# Building a binder against the Trp/Met surface of thioredoxin

The binder covers a mostly greasy patch of thioredoxin, a small redox protein. The patch is assembled from several loops, stretches of helix and one strand position, with a few charged residues among the hydrophobic ones. The binder is a 63-residue miniprotein that meets it mainly with two helices.

Everything below, structures and binding effects alike, comes from computer prediction; nothing has been measured at the bench.

Target (thioredoxin): MREILNRGEARESPPVDYPNQPVDLSDAEFDEFVNRHPLVVVDFWAEWCAPCRFMSPVVKELAAELAGKVVFGKLNVDLNPETAARFGIMSIPTFIVFKDGRPVDSIIGAMPKHRFKSLITQYLS

Starting binder: QPTAEELYRRYMPRLLEAFRRRAEAYGALGDPEALSEEAREGFYRWAERSARIMTRRELEAAQ

Backbone model:
């Protein structure tokens, strides 16, 4: 009885499938996705954005390295303009960090992998 | 009460300014017009659509 109230339902009900690569998101599924996992990072990008393309392999590598800890989503702002506008995205790439479904940080611009990883892993403690 | 056109004119400069601060990453020296044709087209298309959506959302919230 106490176990039902405390442990399994609040934070231990992750999806059986914890993605190990970035998930392409749409405006329609965005909120469900960021609420399904304790820590989500969303990459707001577009095809014409060269620094976004530079960060694409970085995000892919980190999705594999941080599988089980951080889930990565990608949202194409040309195909899904409503969500980008809703979060006030003024430049790309922008990465929004969601913790327990709530935005807690915005990481703006392209950067080396080690620096980007460092900014994200601070939210694991 | 601001019109949709006034709100659009308000948001578009903010998007252009944010771009200028990131222009080095696009290979442009603070000027969207210095981008490749593809990147310039993409930026203006996105910026204009974003400004219109932000304007619409603000007007709806004011009702």
């Amino acid at each position: 009885m106490r176990e039902i109230l405390n442990r399994g339902e609040a934070r231990e009900s992750p999806p059986v499938d914890y993605p190990n690569q970035p998930v392409d998101l749409s405006d329609a599924e965005f909120d469900e996705f960021v609420n399904r996992h304790p820590l989500v990072v969303v990459d707001f990008w577009a095809e014409w954005c060269a620094p976004c393309r530079f960060m694409s392999p970085v995000v892919k590598e980190l999705a594999a390295e941080l599988a089980g800890k951080v889930v990565f989503g990608k949202l194409n702002v040309d195909l899904n303009p409503e969500t980008a506008a809703r979060f006030g995205i003024m430049s790309i790439p922008t990465f929004i960090v969601f913790k327990d479904g709530r935005p807690v940080d915005s990481i703006i611009g392209a950067m080396p992998k080690h620096r980007f990883k460092s900014l994200i892993t601070q939210y694991l403690s | 009460q601001p019109t949709a056109e006034e709100l659009y004119r308000r948001y578009m400069p903010r998007l252009l300014e944010a771009f200028r601060r990131r222009a080095e990453a696009y290979g442009a020296l603070g000027d969207p017009e210095a981008l490749s044709e593809e990147a310039r087209e993409g930026f203006y298309r996105w910026a204009e659509r974003s400004a219109r959506i932000m304007t619409r959302r603000e007007l709806e919230a004011a009702q």

In the starting model, helix 1 of the binder sets Arg14, Leu15 and Ala18 on the target's Met90, Arg22 against Ser91 and Ile108, and Tyr26 on Pro51. Helix 2 puts Phe43 and Trp46 on the target's Trp48, while Arg49 and Ile53 reach Pro81. Arg45 pairs with Asp78, and Arg56 and Arg57 with Glu82. All substitutions are in the binder. Each round starts from the working design, meaning the best one so far.

## The Trp48 face

Round 1 combines D31M and W46F. Asp31, in the loop between the helices, has no steady contact; Trp46, in helix 2, covers the target's Trp48, Val77, Ile89, Met90 and Ser91. Should both be made, recognition of the target is predicted to improve, so both are carried forward. Met31 now sits on Ala50, Pro51 and Phe54, while Phe46 keeps Trp48, Val77 and Ile89. A likely reason is that a greasy side chain suits that hydrophobic spot better than an acid, though the pair is not separated.

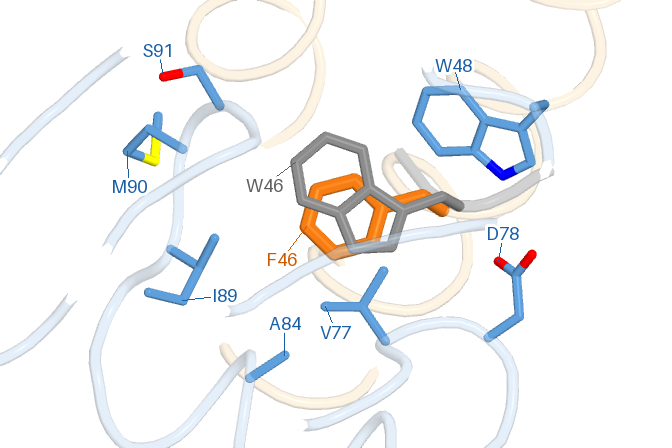
Close-up of W46F near the target's Trp48, Val77, Asp78, Ala84, Ile89, Met90 and Ser91, with the old side chain gray, the new one orange and the target's residues blue. Dashes in these pictures mark polar contacts in a single prediction; some don't hold up in repeat predictions, and the text doesn't count them.

Round 2 is P2L, near the binder's N-terminus, where Pro2 touches nothing on the target. The P2L variant is computed to engage the target about as strongly as the working design, which stays unchanged. Leu2 makes no steady contact either, which probably explains the null result.

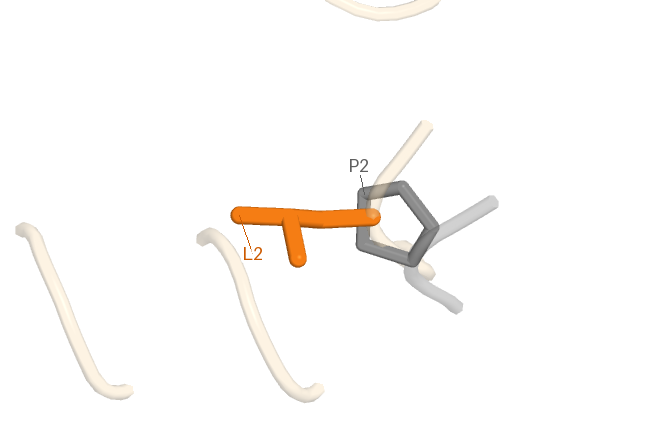
Close-up of P2L, with no target residue near enough to be drawn.

Round 3 pairs F46L with R49L, both in helix 2. Phe46 lies on Trp48, Val77 and Ile89; the Arg49 side chain hydrogen-bonds to the backbone of Asp78 and rests on Pro81. A binder carrying both is predicted to underperform the working design by a wide margin, and is dropped. The modelled pose is too uncertain to read new contacts. Leucine has neither phenylalanine's aromatic ring nor arginine's charge, and either loss could contribute.

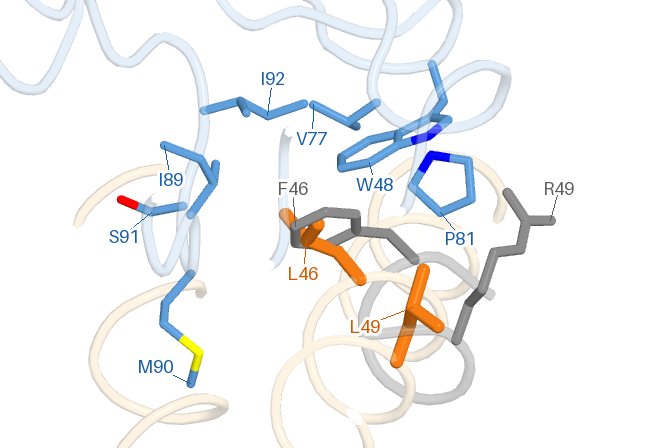
Close-up of F46L and R49L with the target's Trp48, Val77, Pro81, Ile89, Met90, Ser91 and Ile92.

## The Met90 loop and its neighbors

Round 4 joins R22A and Y26F in helix 1. Arg22 lightly grazes the target's Ser91, Ile108 and Gly109; Tyr26 rests on Pro51 and Ala110, and its side chain hydrogen-bonds to Ala110's backbone. Should both be made, recognition is expected to deteriorate, so neither is kept. Ala22 only brushes Ser91, and Phe26 lies on Pro51 and Pro93. Phenylalanine lacks the hydroxyl needed for that hydrogen bond, a plausible part of the loss.

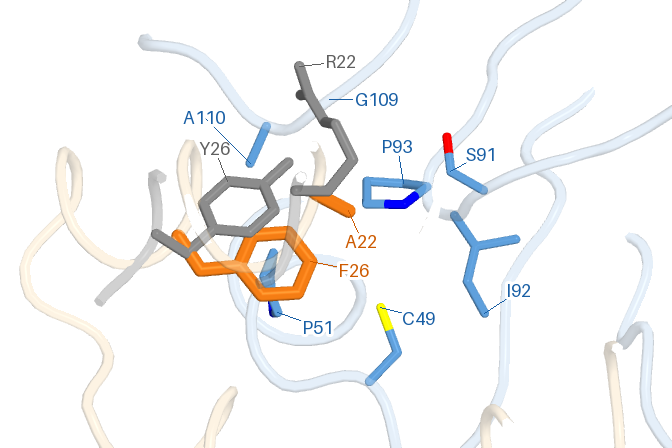
Close-up of Y26F and R22A with the target's Cys49, Pro51, Ser91, Ile92, Pro93, Gly109 and Ala110.

Round 5 brings L15M in helix 1 and S50V in helix 2. Leu15 sits on the target's Met90, and Ser50 just grazes Ala85. This variant is predicted to engage the target more strongly than the working design did, and both changes are carried forward. Met15 stays on Met90 and Val50 now rests firmly on Ala85. Tyr11 and Phe46 gain Met90, while Ala18 loses it and Met54 loses Gly88. Valine's greasier side chain may suit Ala85, but the pair arrives together.

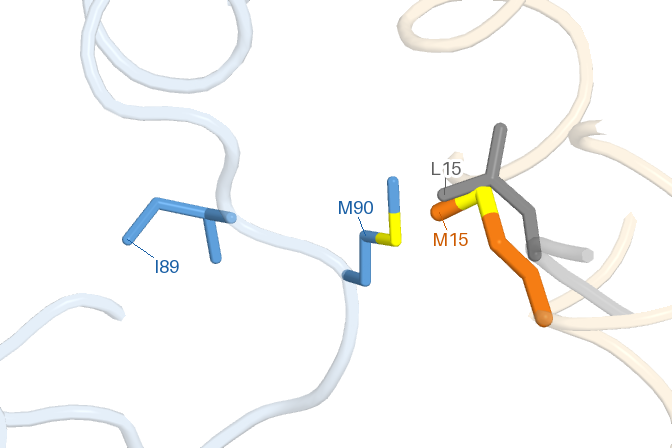
Close-up of L15M with the target's Ile89 and Met90.

Round 6 tests R22Q alone, at the helix 1 position that lightly meets Ser91, Ile108 and Gly109. The binder carrying it is predicted to match the working design, which stands. Gln22 hydrogen-bonds to the target's Ser91. One polar side chain replaces another, so the positive charge is probably not essential here.

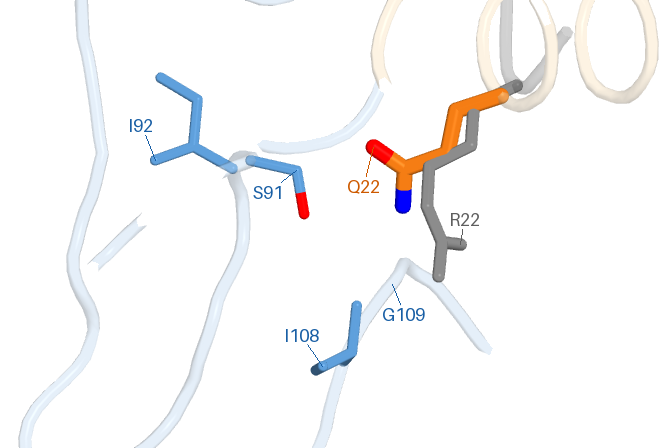
Close-up of R22Q with the target's Ser91, Ile92, Ile108 and Gly109.

Round 7 is A18I, in helix 1, where Ala18 has no steady contact. Should A18I be made, recognition of the target is predicted to improve, and it is carried forward. Yet Ile18 only skims Met90 and Ser91, while Tyr11 and Phe46 lose their hold on Met90 and Ala34 loses Pro51. The contacts don't account for this gain.

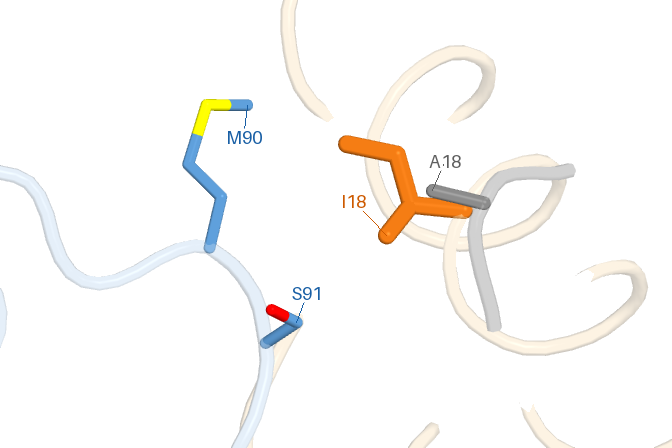
Close-up of A18I with the target's Met90 and Ser91.

## Across the central patch

Round 8 stacks R14W, I18L, E33V and F46W. Arg14 rests on the target's Met90, Ile18 skims Met90 and Ser91, Glu33 in the loop grazes Ala50 and Arg53, and Phe46 covers Trp48, Val77 and Ile89. The combined variant is predicted to engage the target far less strongly than the working design did, and is dropped. No trustworthy pose emerges, so the contacts can't say which change is to blame.

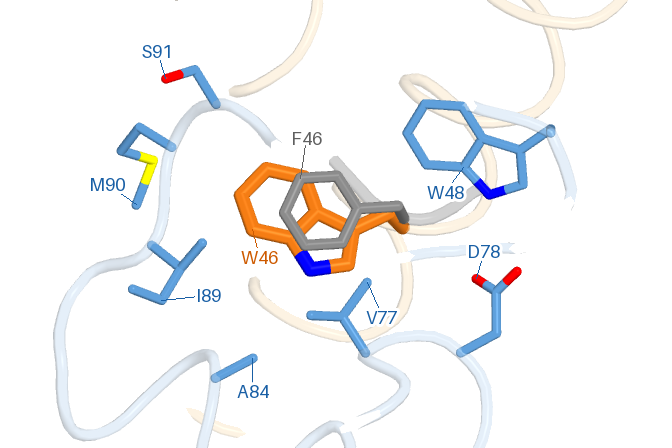
Close-up of F46W with the target's Trp48, Val77, Asp78, Ala84, Ile89, Met90 and Ser91.

Round 9 pairs Y11F and M15L in helix 1. Tyr11 lightly touches the target's Met90, and Met15 sits squarely on it. The binder with both is predicted to fall far short of the working design, which is retained. Phe11 has no steady contact, Leu15 still covers Met90, and Val50 and Met54 both come off Ala85. That lost greasy contact may contribute, but the two changes can't be told apart.

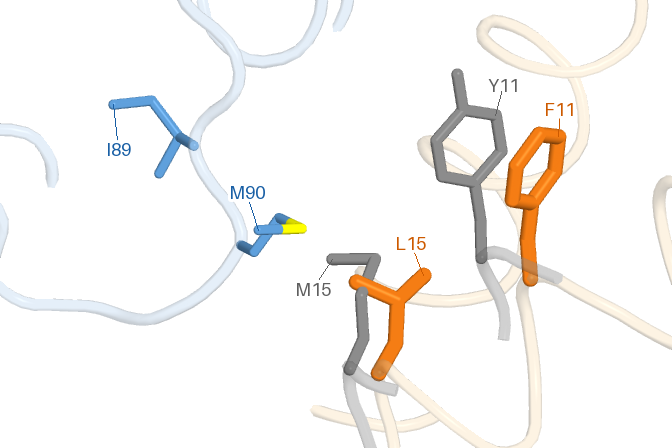
Close-up of M15L and Y11F with the target's Ile89 and Met90.

Round 10 combines M15F, R22Q, E38R and F46W. Met15 sits on the target's Met90, Arg22 grazes Ser91, Ile108 and Gly109, Glu38 in helix 2 lies on Trp48, and Phe46 covers Trp48, Val77 and Ile89. Should all four be made, recognition is predicted to continue essentially unaltered, so none is adopted. Phe15 keeps Met90, Gln22 still skims Ser91 and Ile108, and Trp46 spreads further, to Met90, Ser91 and Ile92. Arg38 stays on Trp48 and its side chain hydrogen-bonds to Glu47's backbone, but it sits near the target's Arg53. Ile18 gains Met90 and Met54 gains Gly88. Repulsion between the two arginines may offset some of these gains.

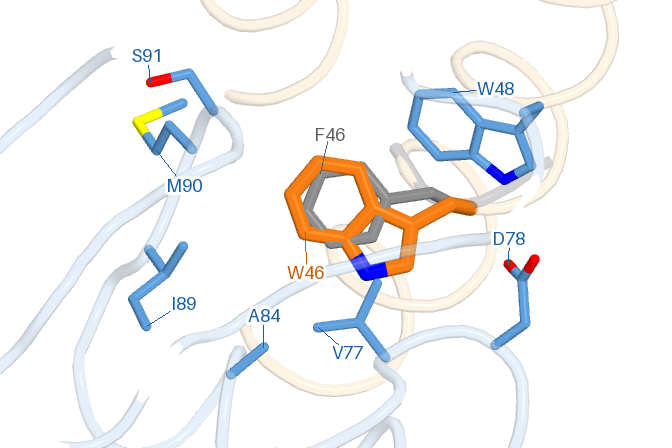
Close-up of F46W with the target's Trp48, Val77, Asp78, Ala84, Ile89, Met90 and Ser91.

Round 11 is V50S alone, removing the helix 2 valine that rests on Ala85. The V50S variant is predicted to engage the target about as strongly as the working design, which keeps its valine. Ser50 merely grazes Ala85 and Ile89. The valine contact is probably worth little by itself.

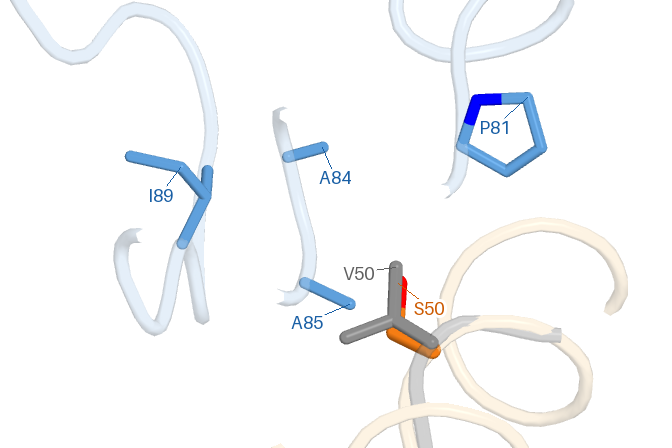
Close-up of V50S with the target's Pro81, Ala84, Ala85 and Ile89.

## From the Trp48–Pro51 corner back to Met90

Round 12 is A39W, in helix 2, where Ala39 lightly touches the target's Trp48. The binder carrying it is predicted to do far worse than the working design, so Ala39 stays. Trp39 actually gains contact with Trp48, Cys49 and Pro51, but Met31 loses Ala50. The likeliest reading is size: tryptophan is much bulkier than alanine and may crowd its neighbors.

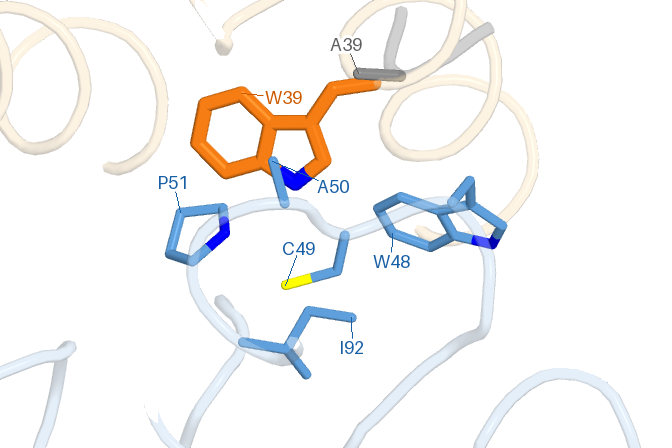
Close-up of A39W with the target's Trp48, Cys49, Ala50, Pro51 and Ile92.

Round 13 joins R14F in helix 1 and I53P in helix 2. Arg14 rests on the target's Met90; Ile53 lies on Pro81, Glu82 and Ala85. Should both be made, recognition is predicted to deteriorate badly, and neither is kept. The pose is too doubtful to yield contacts. Proline tends to disrupt a helix, which may be the larger problem, though R14F isn't tested separately.

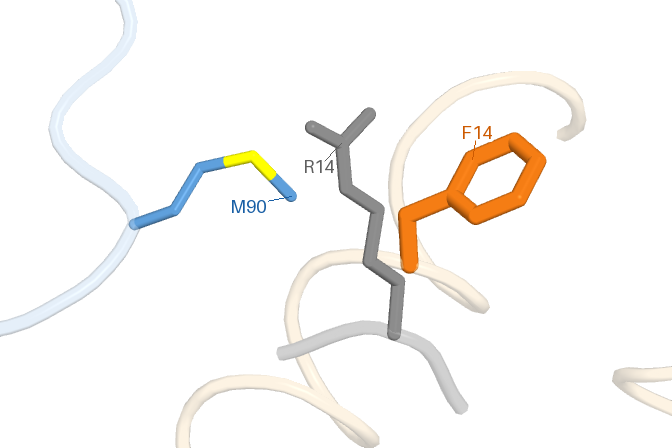
Close-up of R14F near the target's Met90, with the variant laid onto the earlier design's pose.

Round 14 combines M15R, R22L, E38R and A39V. Met15 sits on the target's Met90, Arg22 grazes Ser91, Ile108 and Gly109, Glu38 lies on Trp48, and Ala39 just touches Trp48. This variant is predicted to engage the target much less strongly than the working design did, and is dropped. Arg15 still covers Met90, Leu22 settles on Ile108, Arg38 stays on Trp48 but near Arg53, and Val39 skims Trp48 and Ala50. Ala34 gains Pro51, and Phe43 and Phe46 gain Ser91; Met31 loses Ala50. Added positive charge, at a greasy site and near the target's arginine, is a plausible cause.

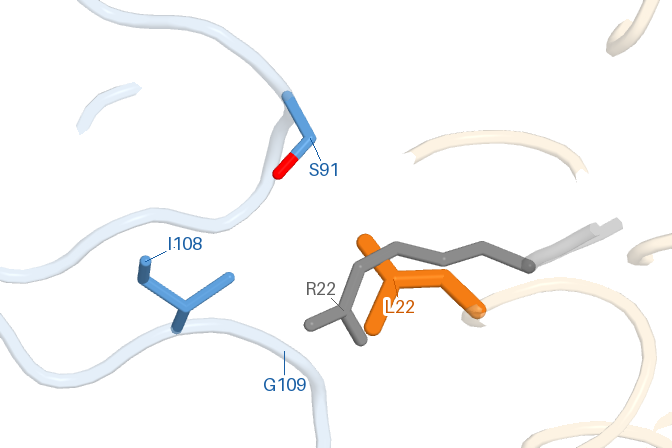
Close-up of R22L with the target's Ser91, Ile108 and Gly109.

Round 15 pairs A34S, in the loop, with E38A. Ala34 grazes the target's Ala50 and Pro51, and Glu38 lies on Trp48. The binder carrying both is predicted to underperform the working design heavily, so both originals remain. Ser34 has no steady contact and Ala38 hardly meets Trp48. Alanine's smaller size probably explains the weaker cover on Trp48, but the shares of blame are unknown.

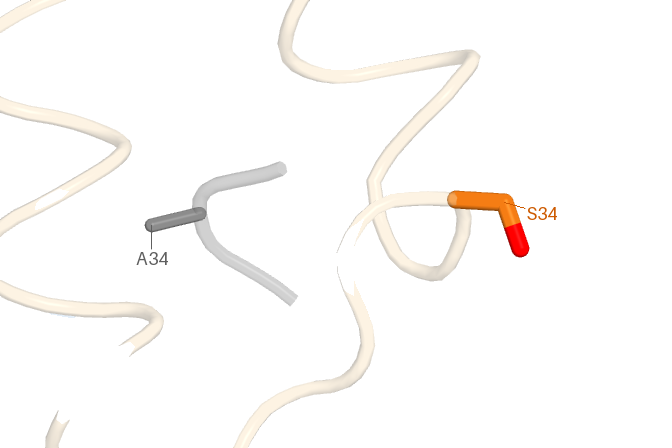
Close-up of A34S, with the old binder laid onto the new pose and no target residue near enough to be drawn.

## The Asp78–Arg86 edge

Round 16 sets R49F beside R57N, both in helix 2. The Arg49 side chain hydrogen-bonds to Asp78's backbone and rests on Pro81; Arg57 lies against the target's Arg86. Should both be made, recognition is predicted to deteriorate sharply, and neither is adopted. No dependable pose remains. Phenylalanine can't replace arginine's hydrogen bond, a likely contributor.

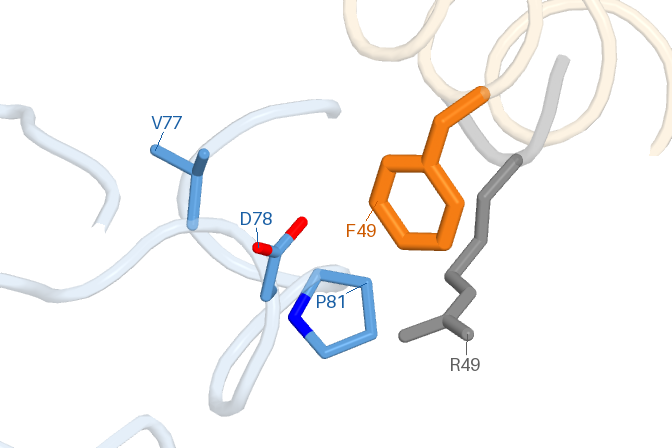
Close-up of R49F with the target's Val77, Asp78 and Pro81.

## Positions away from the target

Round 17 groups R9D and G27V in helix 1, L35G in the loop and A51S in helix 2. None of the four original residues has a steady contact with the target. The variant is predicted to engage the target more strongly than the working design did, and all four are carried forward. The new residues make no steady contact either, so the interface doesn't explain the gain, and no single change can claim it.

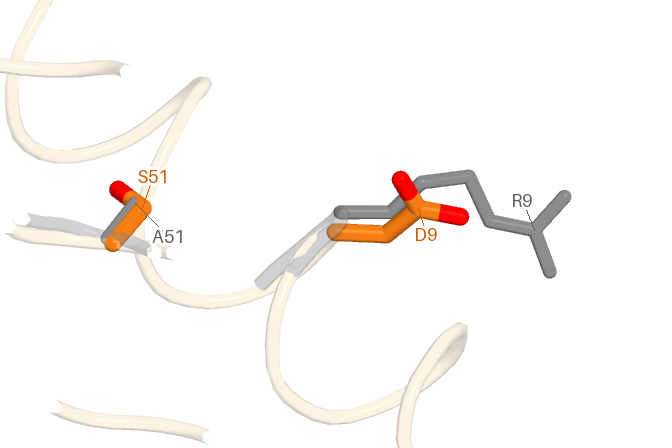
Close-up of R9D and A51S, with no target residue near enough to be drawn.

Round 18 is T55A, in helix 2, where Thr55 has no steady contact. The binder carrying it is predicted to match the working design, which keeps its threonine. Ala55 touches nothing on the target either, consistent with the flat result.

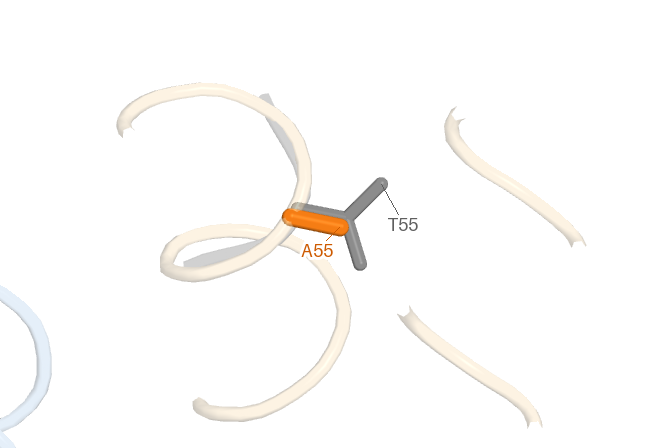
Close-up of T55A, with no target residue near enough to be drawn.

## What this surface asks of a binder

The best design overall is the one from round 17, carrying D31M, W46F, L15M, S50V, A18I, R9D, G27V, L35G and A51S. It is predicted to bind far better than the starting binder, with a confidently modelled interface.

Final binder: QPTAEELYDRYMPRMLEIFRRRAEAYVALGMPEAGSEEAREGFYRFAERVSRIMTRRELEAAQ

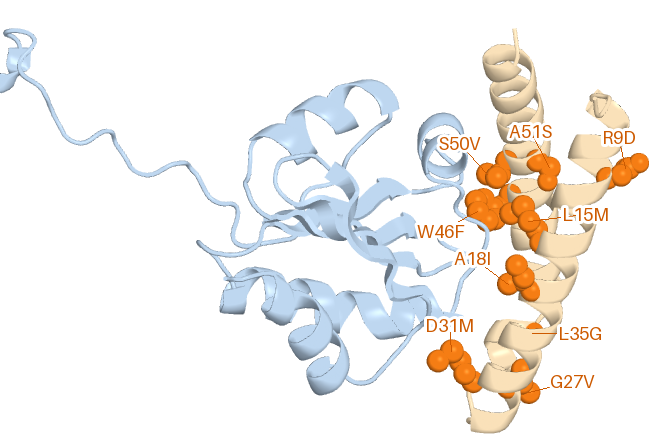
The whole final complex, with the target pale blue, the binder pale orange and the side chains that differ from the start shown as orange spheres.

The predictions favor an aromatic residue at binder position 46, over the target's Trp48, Val77 and Ile89. Phenylalanine serves in the best design, and tryptophan holds level in one mixture but sits in a failing one too. Phe43 and Glu38 also cover Trp48. Position 39 should stay small: A39W alone is costly.

Over Met90, a greasy side chain at position 15 looks right. Methionine is the safest choice, phenylalanine is tolerated in one mixture, and leucine and arginine appear only in losing company after methionine arrives. Isoleucine at 18 is the clearest single gain, though its contacts are faint. Arg14 also rests on Met90, and both aromatic replacements fall in failing combinations.

Arg49 is best kept for its hydrogen bond to Asp78's backbone, since leucine and phenylalanine both accompany large losses. Tyr26 similarly offers a hydrogen bond to Ala110's backbone. Met31 supplies grease for Ala50, Pro51 and Phe54, and Ile53 does so for Pro81 and Ala85, where proline is a poor bet. Arg56 pairs with Glu82.

Some sites are forgiving: glutamine replaces Arg22 without loss, and serine does as well as valine at 50. Avoid adding bulk beside Trp48, and be wary of positive charge near Arg53. Finally, round 17 is a reminder that residues off the interface can matter to the prediction, even when the contacts don't show why.